# Reading a nanobody interface on a DUF2470 protein

The target, a DUF2470 domain-containing protein from Geotrichum candidum: MTQHSDSPIKTIDQLITYINKFHTLALYDLLIVHASVDIDPAAPTSHIRLLTIKPDRLILEYESAFFNLPVKARIPVNPPFPSVTDADTADVRARILDGLAREAAHDRGFVTTAPVTSYLLPTSFLELGVIVGTFLNVPPLRDYVFSHFLPDSVANSEVIRAIEYYPWLLFVSVMAIHATELVTLMRPLAYRARVAPEVKWRWYFATLTEGYPAIRRLKTLLK

The starting binder, a 119-residue nanobody: QVQLQESGGGLVQAGGSLRLSCAASGITGIVIQMAWYRQTPGKQRERIAIIYIDGSTKYVDSVKGRFTISRDDAKNTMYLQMNSLIPEDTAVYYCNLSVLRNGYLDFFWGRGTQVTVSS

The predicted pose of the binder on its target:
Amino acid sequence: MTQHSDSPIKTIDQLITYINKFHTLALYDLLIVHASVDIDPAAPTSHIRLLTIKPDRLILEYESAFFNLPVKARIPVNPPFPSVTDADTADVRARILDGLAREAAHDRGFVTTAPVTSYLLPTSFLELGVIVGTFLNVPPLRDYVFSHFLPDSVANSEVIRAIEYYPWLLFVSVMAIHATELVTLMRPLAYRARVAPEVKWRWYFATLTEGYPAIRRLKTLLK
Amino acid sequence: QVQLQESGGGLVQAGGSLRLSCAASGITGIVIQMAWYRQTPGKQRERIAIIYIDGSTKYVDSVKGRFTISRDDAKNTMYLQMNSLIPEDTAVYYCNLSVLRNGYLDFFWGRGTQVTVSS
């Protein structure tokens, strides 16, 4: 991570560039918490950037819908950034800003300061088994498996015969449970975690096929 | 320079009313918005009402229909009329204002006033 001289953030200008590239949501959170500004980060006209980090304040620029022009907001930092050597200034300020960003995100009801842009593939036996079971629960496939891959003693059981008598009932019931988990658990979690649109549908599809295990897996990215 | 003075807080019985005032002095720009926040111990500040320079207002759901924010632009004073108070409204109430000057937006806070609603 830090074995390259260019990898760590060493200057305030590098810190500002890093924040503007990767943490614009944190800037929105700070602005909204401190300024009571009703701004939508997802709006097409939305624009924000960090201009300057001063010892006692941040200067942000955002597009004001009310004025129809860019406005510079001065966000106080209290207590002010500590005086440290020039070599340590960017690192100390980065750590303090990270704390402020987490606090602002928490105050707005979020659990992240940047979008979740990744999707984790399932790797546990439980998750893989649920995925396989969900696909094999489609009645034509399930009937094929039951007729070809189960011992006769199991295939002739009362449970299997009941499933075969109402071939779509189990499938619809499982899909209804997974859809309920999607709506009541995954969608709120994806909102609070600020899952990026480009991966959000993958998490939603995973919830339909896996149910709760997909929700638990997303939570591991949030710690 | 800019100073905010809250007044009107105190103890009131449930169902009662209070009127909070926030007087601003030392303003050297355009006040584009004024807001009331409240904070209960152990929780973060919550914006409960805001009024903009054009007179439009917004409220958090827990106070809609009970609280009314207004402003007197001539005196740079904001008011919060709080009716039908419930014990859950007990908090320190803060006023906040946003001032635009020379392209910069600055934010100022009052010291807070205690509101206590007894059951």
């Amino acid at each position: 991570m830090t074995q390259h001289s260019d990898s760590p953030i060493k200057t305030i200008d590098q810190l500002i560039t890093y924040i503007n590239k990767f943490h614009t949501l944190a800037l929105y959170d700070l602005l909204i918490v401190h300024a009571s500004v009703d701004i939508d980060p997802a709006a097409p006209t939305s624009h924000i950037r960090l201009l300057t980090i001063k010892p006692d304040r941040l200067i942000l620029e955002y597009e004001s819908a009310f004025f129809n022009l860019p406005v510079k907001a001065r966000i106080p930092v209290n207590p002010p950034f500590p005086s440290v050597t020039d070599a340590d200034t960017a690192d100390v300020r980065a750590r303090i800003l990270d704390g402020l960003a987490r606090e602002a995100a928490h105050d707005r009801g979020f659990v992240t300061t940047a979008p979740v842009t990744s999707y984790l593939l399932p790797t546990s036996f439980l998750e893989l088994g649920v995925i396989v079971g969900t696909f094999l629960n489609v009645p034509p496939l399930r009937d094929y498996v039951f007729s070809h891959f189960l011992p006769d003693s199991v295939a002739n059981s009362e449970v299997i015969r009941a499933i075969e008598y109402y071939p779509w009932l189990l499938f619809v019931s499982v899909m209804a449970i997974h859809a309920t988990e999607l709506v009541t658990l995954m969608r709120p979690l994806a909102y609070r975690a600020r899952v990026a649109p480009e991966v959000k549908w993958r998490w939603y599809f995973a919830t339909l096929t896996e149910g709760y295990p997909a929700i638990r897996r997303l939570k591991t990215l949030l710690k | 320079q800019v100073q905010l003075q809250e007044s009107g807080g105190g103890l009131v019985q449930a169902g009662g009313s209070l009127r909070l005032s926030c007087a601003a002095s030392g303003i050297t720009g355009i006040v584009i918005q004024m807001a009331w926040y409240r904070q209960t111990p152990g929780k973060q500040r919550e914006r409960i009402a805001i009024i903009y320079i054009d007179g439009s207002t917004k409220y958090v759901d827990s106070v809609k229909g009970r609280f009314t924010i207004s402003r007197d632009d001539a005196k740079n004073t904001m008011y919060l009329q709080m009716n039908s108070l419930i014990p859950e409204d007990t908090a320190v109430y803060y006023c906040n204002l946003s001032v635009l000057r020379n392209g910069y937006l600055d934010f100022f806070w009052g010291r807070g006033t205690q509101v206590t609603v007894s059951s």

The site on the target includes helix residues H34 and A35, loop residues S36 to D38, F66 and F67, and strand residues I59, Y62, S64 and P70 to R74. Numbering runs sequentially along each chain and follows no antibody scheme.

All structures and outcomes here are computed predictions, not assay measurements. Each variant is made from and compared with the current lead, the best design so far.

## 1. Q33T, I50L and F107M

Binder Q33 in CDR1 hydrogen-bonds to target A35's backbone, I50 in CDR2 grazes target S36, and F107 in CDR3 lies against target A35, A73, R74 and I75. Does the Q33T, I50L, F107M variant hold on as well as before?

No, it is predicted to hold on less well. Its placement is too uncertain for contacts to explain the loss.

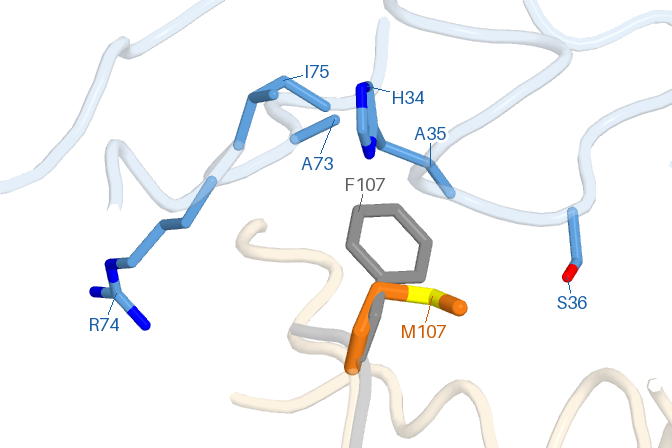
F107M near target A35, A73, R74 and I75, with the old side chain gray, the new one orange and target residues blue. Dashes in these pictures mark polar contacts in a single prediction; the text follows the consensus of the predictions, so the two can differ.

## 2. F107L

Binder F107 spans target A35 and the strand from A73 to I75. What is the expected outcome of F107L alone?

Probably improved binding, and this becomes the current lead. Leucine keeps only the target A35 contact, while binder L100 gains target V71 and several polar contacts disappear. The contacts do not readily explain the gain, though the rigid ring may have fitted awkwardly.

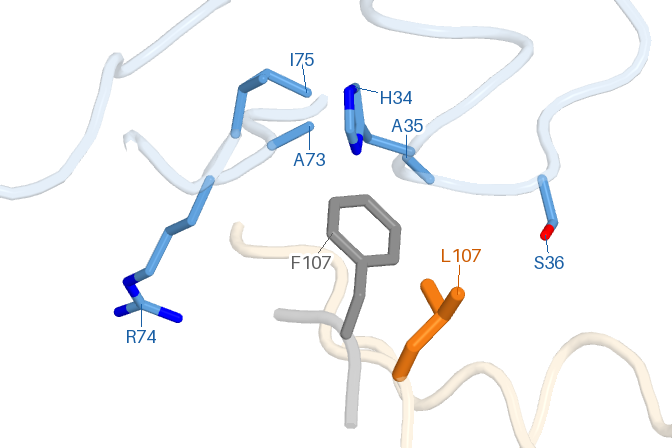
F107L beside target A35, A73, R74 and I75.

## 3. L100I and L107A

In CDR3, binder L100 touches target F67 and V71, and L107 touches target A35. How would you characterise binding after L100I and L107A?

Predicted binding improves, and both substitutions carry forward. I100 retains target F67, and A107 meets target H34 and A35. Binder Q33 and R47 regain hydrogen bonds to the target backbone, suggesting a closer fit at the helix, though neither substitution can be credited alone.

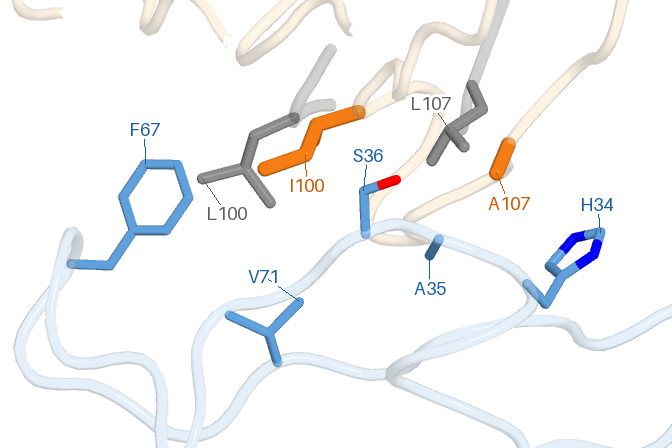
L107A and L100I with target H34, A35, F67 and V71.

## 4. I53K, Y104W and A107R

Binder I53 in CDR2 rests on target F66, Y104 in CDR3 on target I59, K72 and R74, and A107 on target H34 and A35. Would I53K, Y104W and A107R strengthen the grip?

Yes, the modelled grip strengthens, making this the current lead. Each new residue keeps its predecessor's partners, and R107 adds a hydrogen bond to target H34's backbone. That bond and tryptophan's broader surface may both help, but this variant does not separate them.

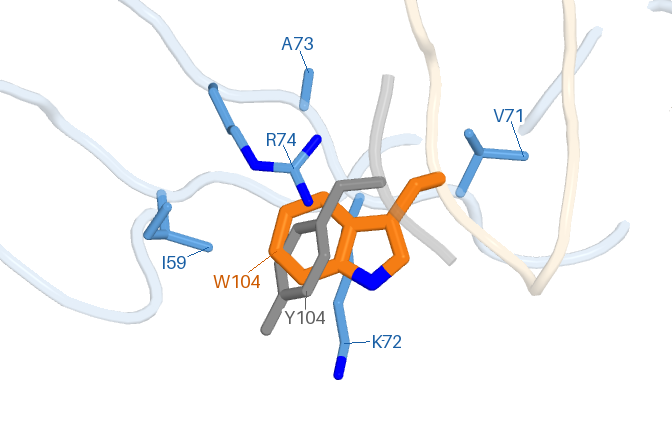
Y104W against target I59, K72 and R74.

## 5. W104Y

Binder W104 covers target I59, K72 and R74. W104Y restores tyrosine: keep or toss?

Toss, as predicted binding worsens. Tyrosine still meets target K72 and R74 but here loses I59. The larger indole probably covers the isoleucine and the long basic side chains more fully.

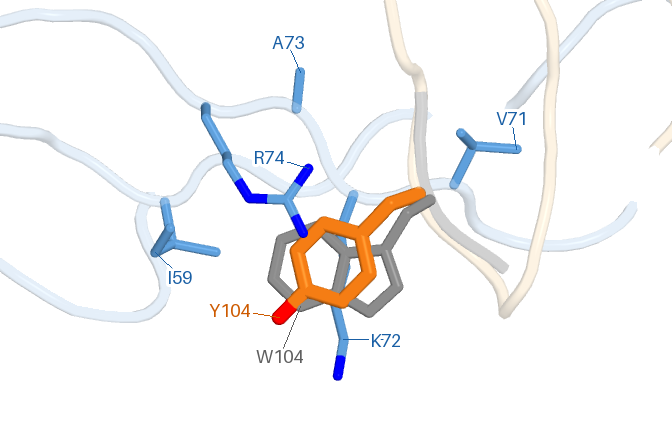
W104Y against target I59, K72 and R74.

## 6. I32F

Binder I32 in CDR1 touches target F66. Judge the I32F variant: does binding drop?

Yes, computed binding drops. F32 reaches both target F66 and F67, yet binder R47 and Y52 lose contacts with target S36, and R107 no longer rests against target H34. The added bulk may shift the binder at the expense of other interactions.

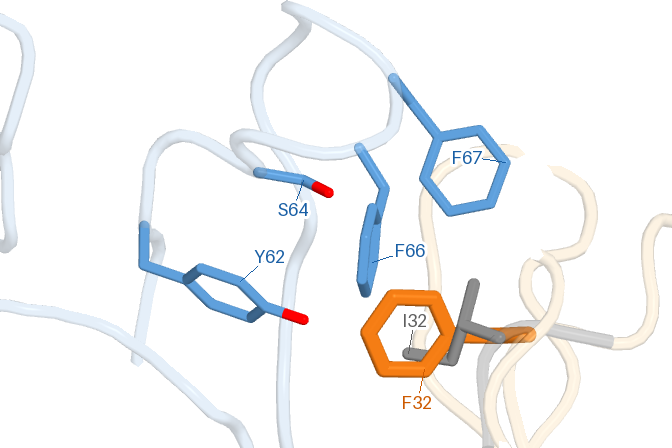
I32F beside target F66 and F67.

## 7. Y52F, K58L and G103V

In CDR2, binder Y52 hydrogen-bonds to target S36's backbone and touches target D38, with which binder K58 forms a salt bridge. G103 in CDR3 pairs backbones with target K72. With Y52F, K58L and G103V, does the binder hold on as well as before?

No, its predicted hold is far weaker. F52 still touches target D38 and V103 keeps the backbone pairing, but the tyrosine's hydrogen bond and the salt bridge vanish. Stripping polar groups from beside an acidic loop plausibly hurts, although valine could also strain CDR3.

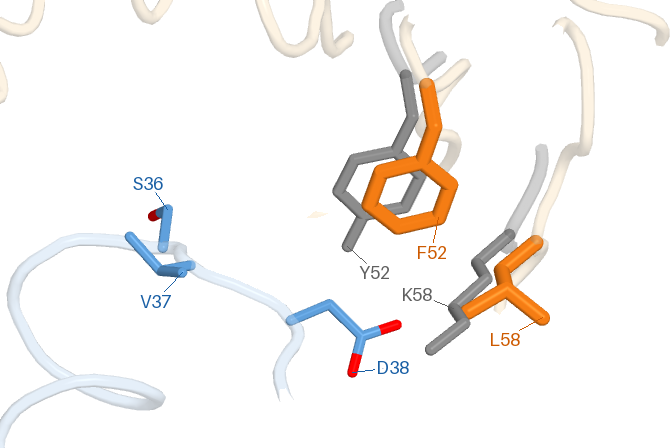
Y52F and K58L by target S36, V37 and D38.

## 8. Y52R, K53R and L105E

Binder Y52 contacts target S36 and D38, and K53 touches target F66. L105 in CDR3 sits on target A73 and pairs backbones with target K72. What outcome is expected from Y52R, K53R and L105E?

Probably greatly diminished binding. R53 keeps target F66, but R52 finds no lasting partner. E105 keeps its backbone pairing and trades target A73 for hydrogen bonds to target S36 and Y62. These may not repay the cost of burying a charge, though the other substitutions could share the blame.

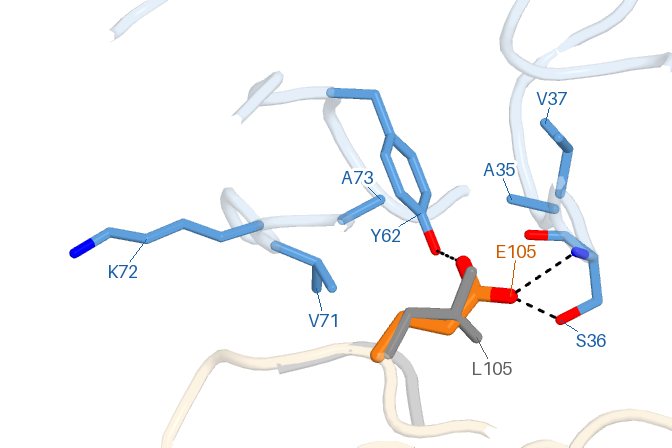
L105E among target S36, Y62, K72 and A73.

## 9. S98A and I100V

In CDR3, binder S98 brushes target A35, while I100 lies against target F67 and V71. How would you characterise binding after S98A and I100V?

Predicted binding is severely impaired. V100 keeps both partners and A98 makes no stable contact, while binder Q33 and R47 lose hydrogen bonds to target A35 and S36. Either small deletion of atoms might alter how CDR3 sits, but the local contacts hardly explain so large a loss.

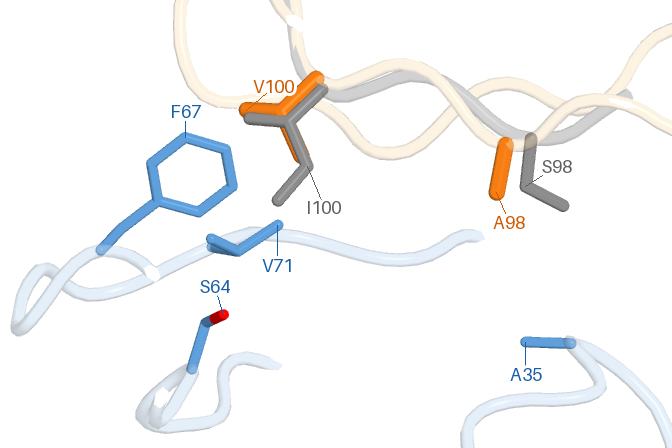
I100V and S98A with target A35, F67 and V71.

## 10. D54S and G103S

Binder D54 in CDR2 only skims target F66, and G103 hydrogen-bonds to target K72's backbone. Would D54S and G103S strengthen the grip?

No, predicted binding stays roughly where it was, and the current lead is retained. S54 has no consistent partner, and S103 preserves the backbone bond. The aspartate seems to contribute little, and the pairing evidently does not require glycine.

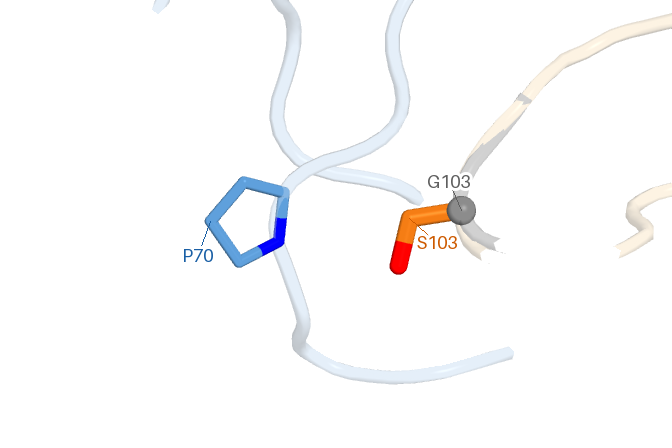
G103S next to target P70.

## 11. Q33F

Binder Q33 hydrogen-bonds to target A35's backbone. Q33F: keep or toss?

Toss, since modelled binding worsens. F33 lies against target A35 and S36, but its ring cannot supply the hydrogen bond. It may also crowd its neighbours, as binder R47 and R107 lose packing in the same region.

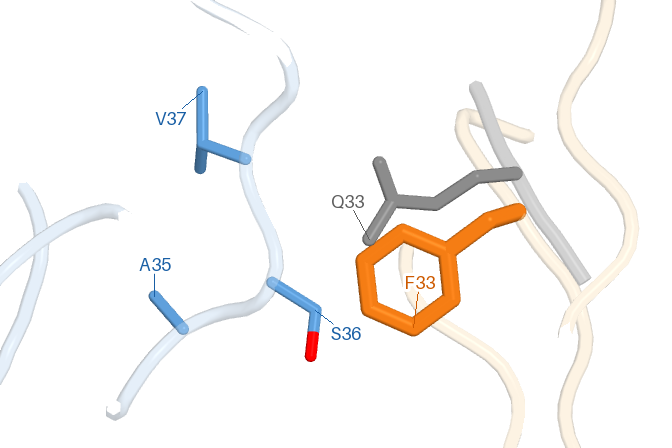
Q33F beside target A35, S36 and V37.

## 12. S98I, W104Y and R107F

Binder S98 grazes target A35, and W104 covers target I59, K72 and R74. R107 touches target H34 and A35 and hydrogen-bonds to the former's backbone. Judge the S98I, W104Y, R107F variant: does binding drop?

Yes, predicted binding drops steeply, and no reliable bound arrangement emerges. W104Y is unfavourable alone and F107 fares worse than leucine earlier, so both may contribute. The part played by S98I is unknown.

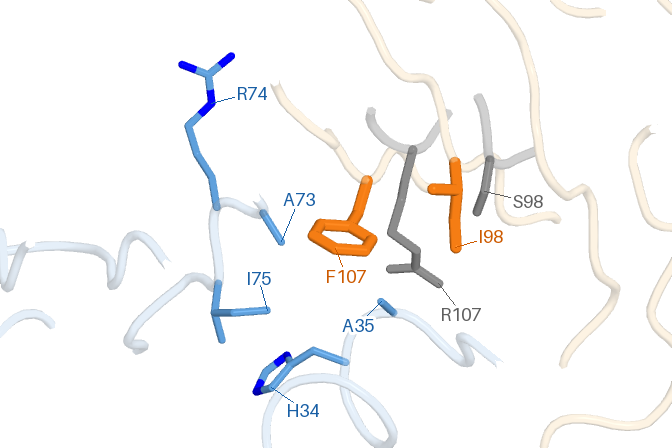
R107F and S98I near target H34, A35, A73 and R74.

## 13. L105K

Binder L105 rests on target A73 and pairs backbones with target K72. Does the L105K variant hold on as well as before?

No, it is expected to hold on far less well. Lysine keeps the pairing but leaves target A73, touching target V37 and bonding to the backbone of target A35 and S36. Binder Q33 and Y52 lose their respective bonds to those residues. Together with the L105E variant, this suggests that neither charge suits the position.

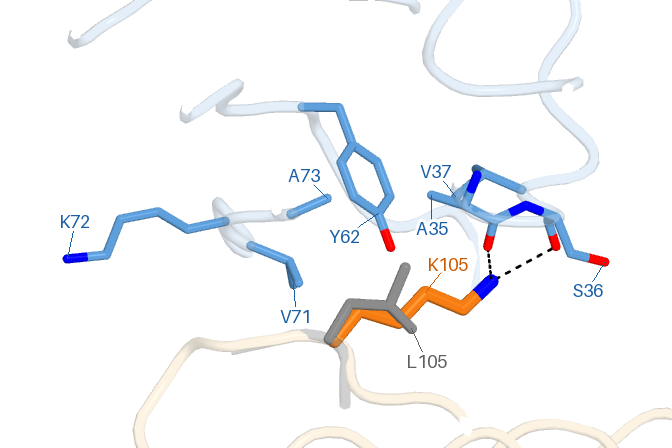
L105K among target A35, S36, V37, K72 and A73.

## 14. Q33F and W104D

Binder Q33 bonds to target A35's backbone, and W104 lies across target I59, K72 and R74. What is the expected outcome of Q33F with W104D?

Probably much weaker binding, with the complex too uncertain to read contacts from. Q33F is already costly alone, and any attraction between aspartate and target K72 or R74 likely fails to replace the broad aromatic surface.

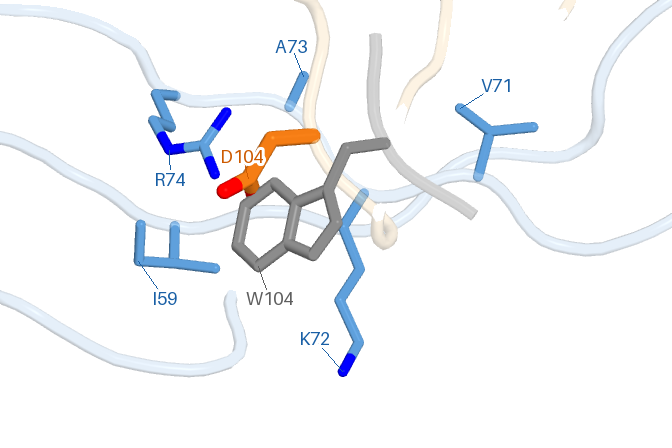
W104D, laid onto the earlier design's pose, near target I59, K72 and R74.

## What the target wants

The best design is variant 4, which carries I53K, L100I, Y104W and F107R relative to the start. It is predicted to bind far better than the starting nanobody, through a confidently modelled interface.

Its sequence: QVQLQESGGGLVQAGGSLRLSCAASGITGIVIQMAWYRQTPGKQRERIAIIYKDGSTKYVDSVKGRFTISRDDAKNTMYLQMNSLIPEDTAVYYCNLSVIRNGWLDRFWGRGTQVTVSS

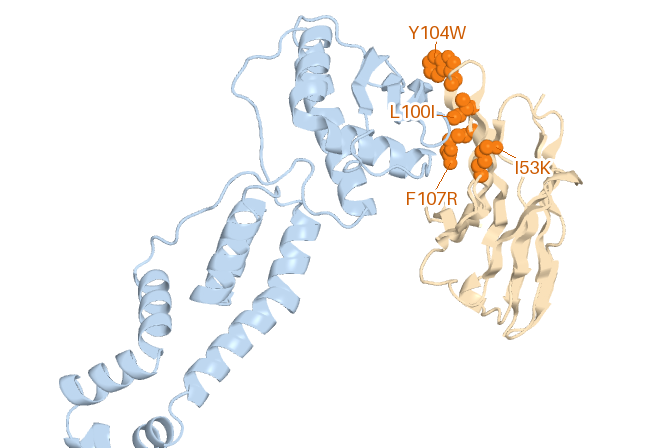
The whole final complex, with the target pale blue, the binder pale orange and side chains that differ from the start as orange spheres.

Along the target's strands, the predictions favor a CDR3 that pairs backbones with target K72 through positions 103 and 105. They prefer a broad aromatic, W104, over target I59, K72 and R74, and a nonpolar L105 on target A73. At binder position 107, leucine beats phenylalanine, and the best design uses arginine to reach target H34's backbone. Binder I100 covers target F67 and V71 and is best kept together with S98.

Around target A35 to D38, the predictions favor polar partners: binder Q33 and, on the evidence of combined substitutions, Y52 and K58. Framework Y37 and R47 hydrogen-bond to target S36, and binder D106 forms a salt bridge with target R74, though no variant tests these positions.

Binder positions 54 and 103 tolerate serine. The predictions argue against phenylalanine at 32 or 33, a smaller residue at 104, and charge at 105.